User: The target is a plasmid stabilization protein from Cyanophyceae.

Target sequence: MRRYIISVPALQDLQEIIDYFAQTNVETGDKFINKFDAWCQKLRSFPAIGKRYNGVYPGLRGVLIDEYIMFYRVTDDLVEIVRIVHGKRDLLSLFQ

Starting nanobody, numbered sequentially: EVQLVESGGGLVQAGGSLRLSCVASGITISRYVMAWYRQPPGNERDWVATILGSFTFYADSVKGRFTVSRDNAKNTLYLQMNSLEPEDTATYYCWDGKSNIWGQGTLVTVSS

Advisor: All structures and binding effects here are computed predictions, not measurements.

User: Binder Val33 sits against target Leu11, Leu14 and Gln15, and Asn100 grazes target Val8 and Gln12. With V33G and N100D, is binding tightened or loosened?

Advisor: Greatly loosened, by the look of the prediction. No reliable pose emerges; glycine probably leaves a hydrophobic gap. The starting design remains the running best.

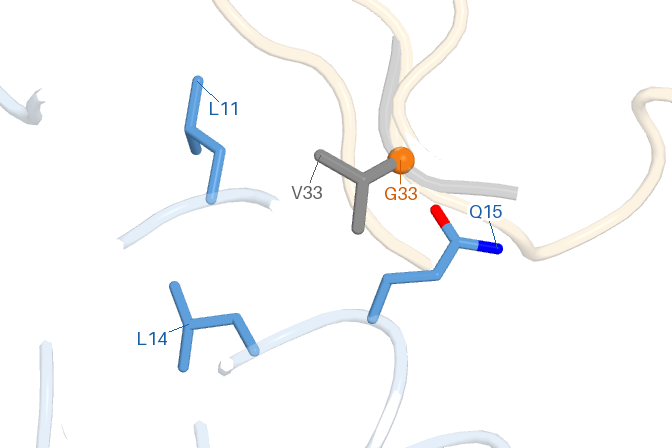
V33G beside target Leu11, Leu14 and Gln15, with old side chains gray, new ones orange and target residues blue. Only one of the repeated predictions is pictured each time, with dashes for its possible hydrogen bonds; the text goes by what most predictions agree on, which may be fewer bonds.

User: Binder Leu52 contacts target Ile18 and Ile33; Phe57 covers target Ile6, Ile33, Phe36 and Asp37. L52A with F57Y would impair recognition. True?

Advisor: True, as predicted. Ala52 only skims target Leu14 and Ile33, while Tyr57 shifts toward target Tyr4, leaving Ile33 and Asp37. Thinner hydrophobic coverage may explain it.

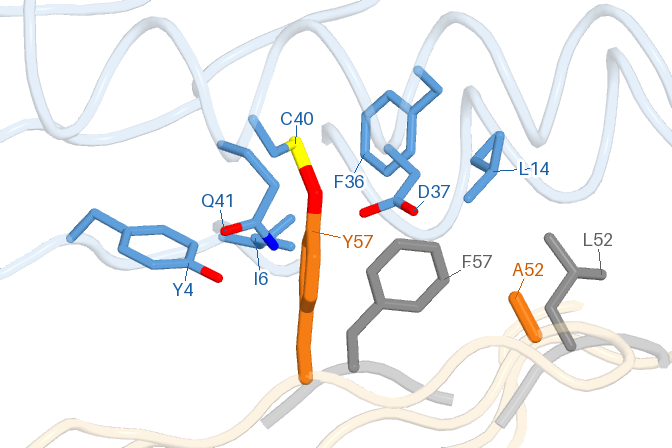
L52A and F57Y near target Tyr4, Ile6, Leu14 and Phe36.

User: Binder Thr50 touches target Leu11, Tyr58 brushes target Tyr4, and Lys98 meets target Gln15 and pairs with Asp19. Classify binding with T50W, Y58V and K98Y: increased, decreased or unchanged?

Advisor: Sharply decreased in the model, with no dependable pose. Tryptophan may crowd the interface, and tyrosine cannot keep the salt bridge.

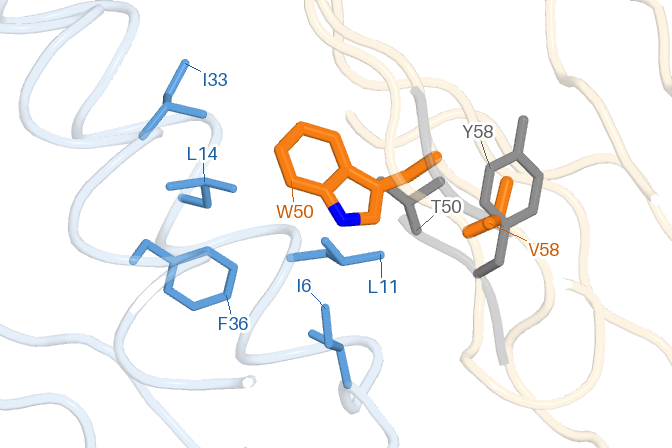
T50W and Y58V near target Ile6, Leu11 and Leu14.

User: Binder Arg31 has no stable contact, Leu52 meets target Ile18 and Ile33, and Phe55 meets target Ile33 and Asn34. Is the R31K, L52D, F55L mutant affinity-enhancing, affinity-reducing or neutral?

Advisor: Strongly affinity-reducing, by prediction. Its placement is uncertain, but burying aspartate among isoleucines is a likely cost.

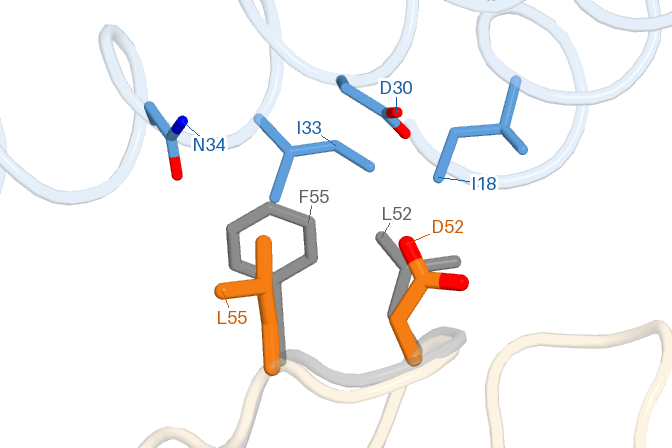
L52D and F55L near target Ile18, Asp30 and Ile33.

User: Binder Tyr32 and Val33 touch target Gln15, Val33 also the two leucines, and Phe55 target Ile33 and Asn34. If I introduce Y32L, V33K and F55Y, does binding go down?

Advisor: Yes, predicted binding plunges, and no convincing pose forms. Lysine's charge probably suits that leucine patch poorly.

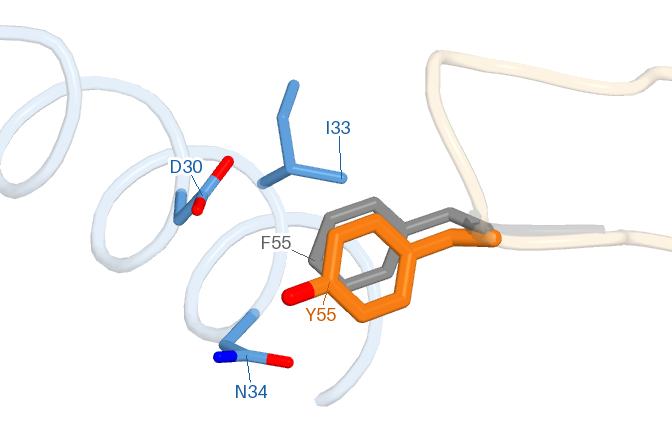
F55Y, laid onto the earlier design's pose, near target Ile33 and Asn34.

User: Binder Phe57 covers the patch around target Phe36, Gly97 skims target Gln12 and Gln15, and Lys98 pairs with target Asp19. Do F57T, G97E and K98L tighten or loosen binding?

Advisor: They look set to loosen it greatly. The pose is unresolved; losing both an aromatic ring and a salt bridge is a plausible cause.

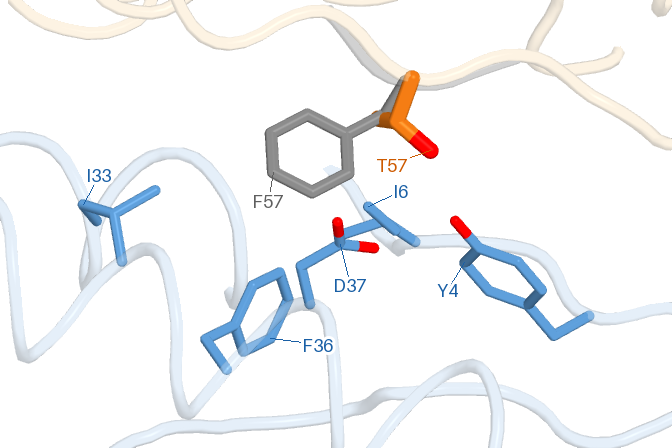
F57T, laid onto the earlier design's pose, near target Ile6 and Phe36.

User: Binder Ser54 makes no lasting contact, Phe55 touches target Ile33 and Asn34, and Gly97 skims those glutamines. S54R, F55K and G97A would impair recognition. True?

Advisor: Not true; predicted recognition improves. Arg54 pairs with target Asp30, Lys55 keeps the old contacts and pairs with target Asp37, and Ala97 settles against target Gln12. Complementing this helix's negative charges probably helps, though no swap is isolated. This becomes the running best.

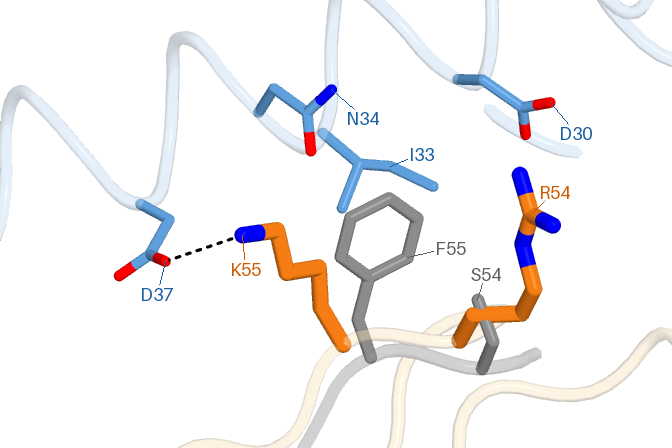
S54R and F55K near target Asp30, Asn34 and Asp37.

User: Binder Tyr32 now grazes target Gln15, Phe57 contacts target Ile6, Phe36 and Asp37, and Ala97 touches target Gln12. How would you classify binding with Y32T, F57S and A97P?

Advisor: Greatly decreased, by prediction, with no trustworthy pose. Serine cannot fill the ring's space, and proline may distort CDR3.

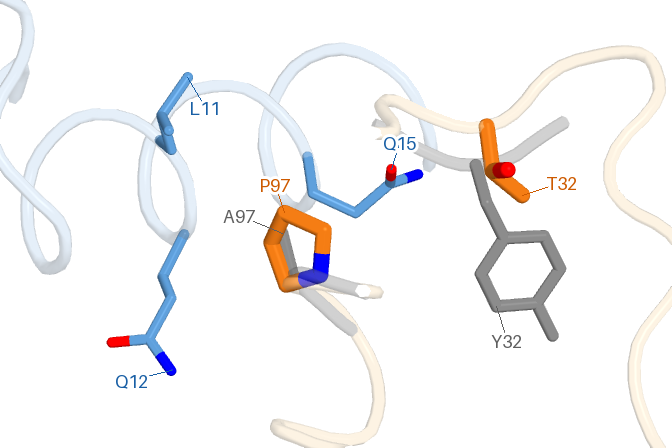
A97P and Y32T near target Gln12 and Gln15.

User: Binder Leu52 contacts target Leu14, Ile18 and Ile33, with Phe57 and Ala97 as before. Are L52F, F57N and A97G together affinity-enhancing, affinity-reducing or neutral?

Advisor: Strongly affinity-reducing in the model. Phe52 trades target Ile18 for Phe36, while Asn57 and Gly97 make only glancing contacts. The missing ring at 57 probably matters.

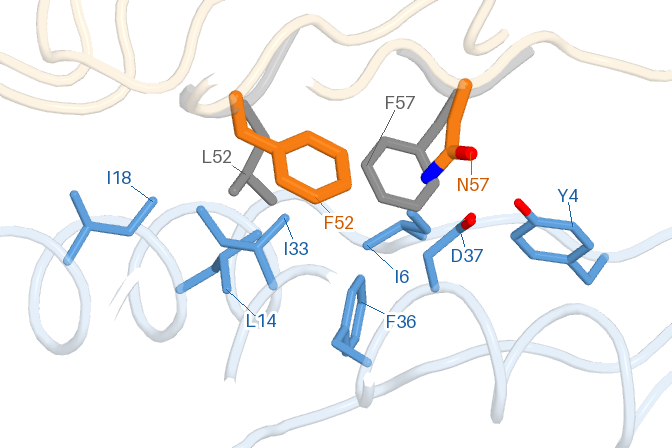
L52F and F57N near target Ile6, Ile18 and Phe36.

User: Binder Arg31 makes a backbone hydrogen bond to target Gln15, Tyr32 grazes it, and Lys55 pairs with target Asp37. With R31L, Y32W and K55N, does binding go down?

Advisor: Yes, it is predicted to drop. Leu31 loses contact, Trp32 still only grazes, and Asn55 keeps just target Ile33. The lost polar links are likely causes.

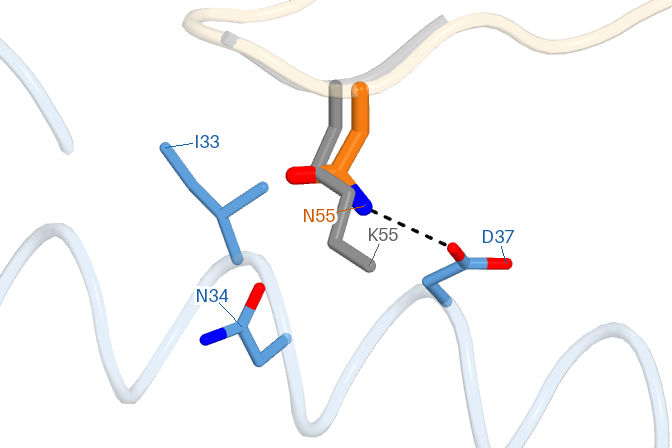
K55N near target Ile33, Asn34 and Asp37.

User: Besides that Lys55 salt bridge, binder Trp95 spans target Val8, Leu11 and Gln12. With K55L and W95T, is binding tightened or loosened?

Advisor: Much loosened, going by the model, which finds no firm pose. Leucine lacks the charge, and threonine probably leaves tryptophan's broad footprint bare.

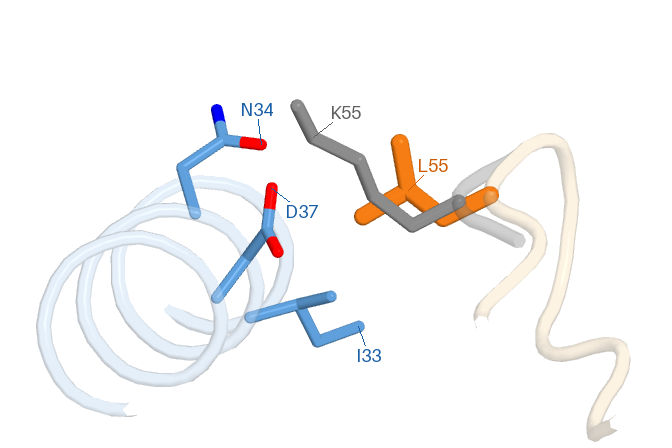
K55L near target Ile33, Asn34 and Asp37.

User: Binder Tyr32 grazes target Gln15, Val33 touches it and Leu11, and Phe57 covers target Ile6, Phe36 and Asp37. Y32Q, V33L and F57Q would impair recognition. True?

Advisor: True, and severely, as predicted. Leu33 keeps valine's contacts and adds target Leu14. Gln57 hydrogen-bonds to target Asp37 but loses Ile6, and binder Thr50, Leu52 and Ala97 each lose a contact. New hydrogen bonds apparently cannot replace that packing.

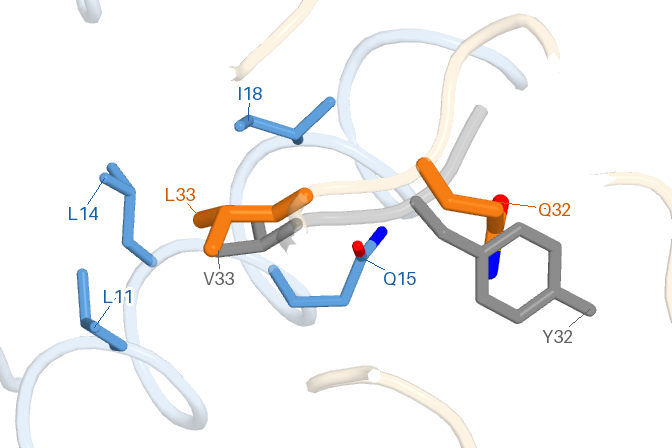
V33L and Y32Q near target Leu11, Leu14 and Gln15.

User: Binder Leu52 meets target Leu14, Ile18 and Ile33, while Lys55 and Phe57 flank target Asp37. Is binding increased, decreased or unchanged with L52V, K55R and F57V?

Advisor: Heavily decreased, by prediction. Val52 loses target Ile18, Arg55 trades the salt bridge for a hydrogen bond to target Asn34, and Val57 hardly reaches the surface. Hydrophobicity alone seems insufficient at 57.

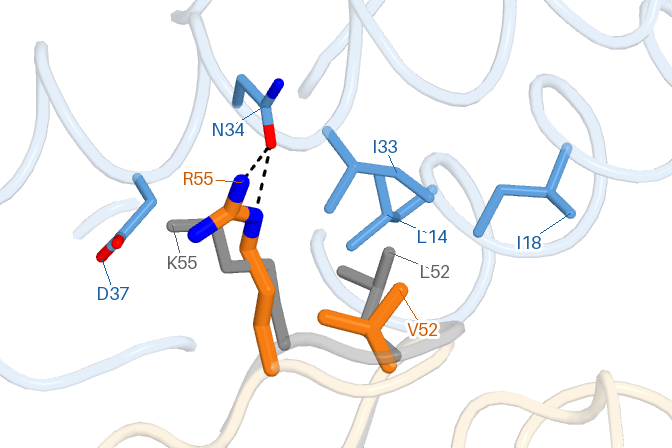
K55R and L52V near target Ile18, Asn34 and Asp37.

User: Binder Leu52 has those same three partners, and Gly53 has no regular contact. Is the L52V, G53R mutant affinity-enhancing, affinity-reducing or neutral?

Advisor: Affinity-enhancing, in the prediction. Val52 keeps all three. Arg53 pairs with target Asp30, lies along Ile33 and hydrogen-bonds to the Val26 backbone, probably supplying the gain. This is now the running best.

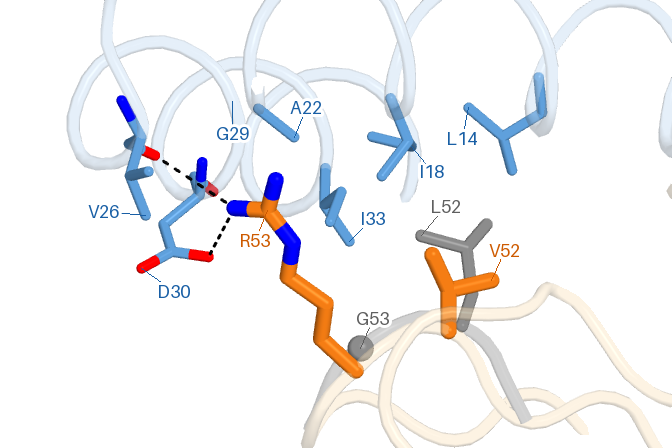
L52V and G53R near target Ile18, Val26, Asp30 and Ile33.

User: Binder Ala97 touches target Gln12 and Gln15, and Lys98 pairs with target Asp19. If I introduce A97L and K98H, does binding go down?

Advisor: Yes, the predicted fall is steep, with no settled pose. Leucine may be too bulky, and mostly neutral histidine is a poor partner for aspartate.

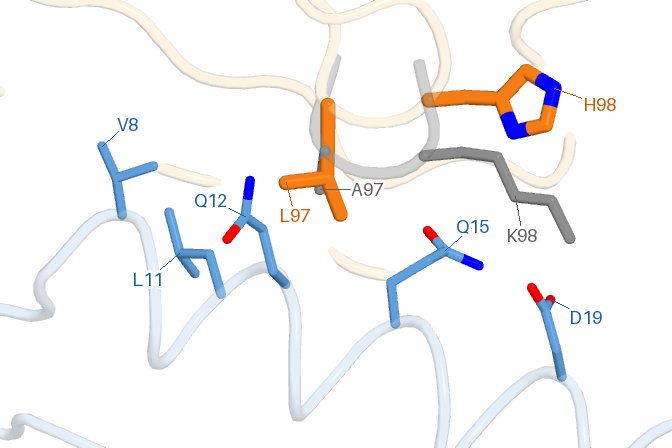
A97L and K98H near target Gln12, Gln15 and Asp19.

User: Binder Arg53 holds target Val26, Asp30 and Ile33; Tyr58 brushes target Tyr4, and Asn100 target Val8 and Gln12. Do R53G, Y58L and N100G tighten or loosen binding?

Advisor: Loosen it, according to the model. Gly53 loses all three contacts and binder Val52 slips off target Ile18. The other swapped positions stay peripheral, suggesting the arginine matters most.

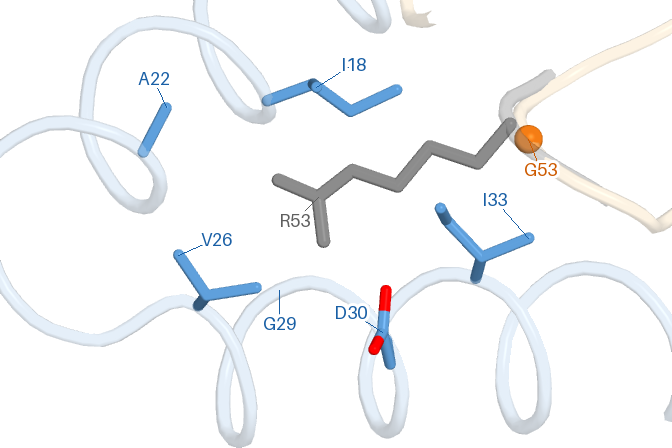
R53G near target Val26, Asp30 and Ile33.

User: Binder Tyr32 grazes target Gln15, Val52 meets target Leu14, Ile18 and Ile33, and Arg53 pairs with target Asp30. Y32F, V52F and R53G would impair recognition. True?

Advisor: True; the predicted loss is large. Arginine's contacts vanish and Phe52 misses target Leu14, perhaps because a ring fits poorly there.

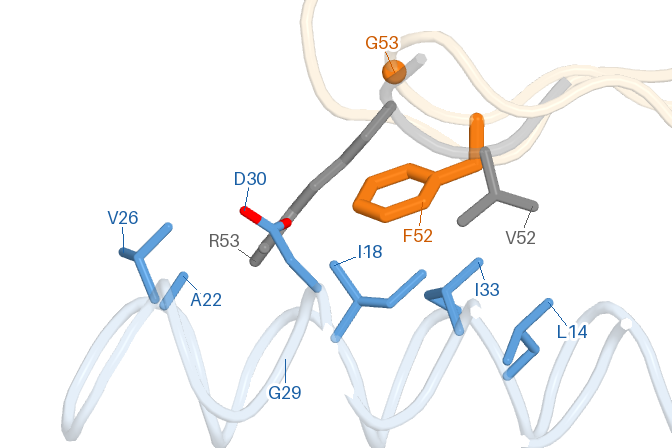
V52F and R53G near target Leu14, Ile18 and Asp30.

User: Binder Val33 contacts target Leu11, Leu14 and Gln15, with Arg53 as before. Classify binding with V33E and R53G.

Advisor: Greatly decreased, as computed. Glu33 hydrogen-bonds to target Gln15, but both it and binder Val52 lose target Leu14, and Gly53 makes no stable contact. Charge beside the leucines probably compounds the arginine's loss.

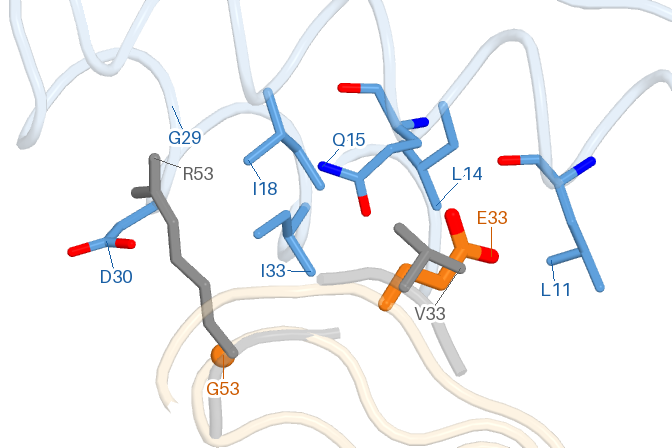
V33E and R53G near target Leu11, Leu14, Gln15 and Asp30.

User: Binder Ile29 has no consistent contact, Arg31 skims target Gln15 and Ile18, and Tyr32 grazes Gln15. Is the I29V, R31K, Y32R mutant affinity-enhancing, affinity-reducing or neutral?

Advisor: Affinity-enhancing, by prediction, making it the running best. Lys31 and binder Ala97 gain backbone hydrogen bonds to target Gln15 and Gln12, respectively. Val29 stays clear and Arg32 only grazes, so the contacts explain little about which swap helps.

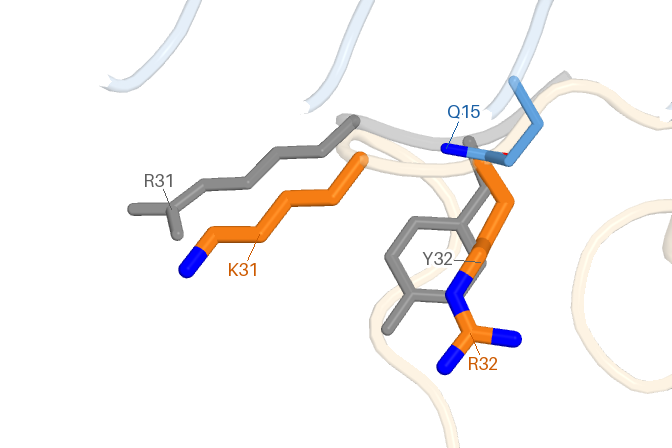
R31K and Y32R near target Gln15.

User: Which design is best overall?

Advisor: That last mutant, predicted to bind far better than the start. It carries I29V, R31K, Y32R, L52V, G53R, S54R, F55K and G97A.

Final sequence: EVQLVESGGGLVQAGGSLRLSCVASGITVSKRVMAWYRQPPGNERDWVATIVRRKTFYADSVKGRFTVSRDNAKNTLYLQMNSLEPEDTATYYCWDAKSNIWGQGTLVTVSS

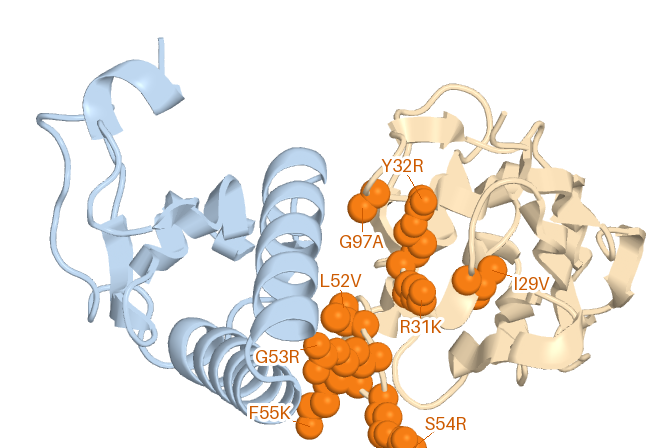
The final complex, with the target pale blue, the binder pale orange and side chains differing from the start as orange spheres.

User: What does this target want from a binder?

Advisor: The predictions favor a hydrophobic center edged with positive charge, though the swaps came in groups, so individual roles are inferred.

In the center, they favor binder Val33 and leucine or valine at 52 against target Leu11, Leu14, Ile18 and Ile33, with Phe57 over target Ile6 and Phe36, and Trp95 over target Val8 and Leu11. Binder Trp47, never varied, covers the target strand from Tyr4 to Ile6.

At the edge, they favor binder Arg53, Lys55 and Lys98 facing target Asp30, Asp37 and Asp19, respectively. Binder Asp60 supplies the reverse pairing with target Arg44, and small Ala97 fits against target Gln12.

They disfavor charge at binder positions 33 and 52, bulky rings at 50 and 52, and removing those salt bridges. Every mutant that replaces Phe57 is predicted to bind less well.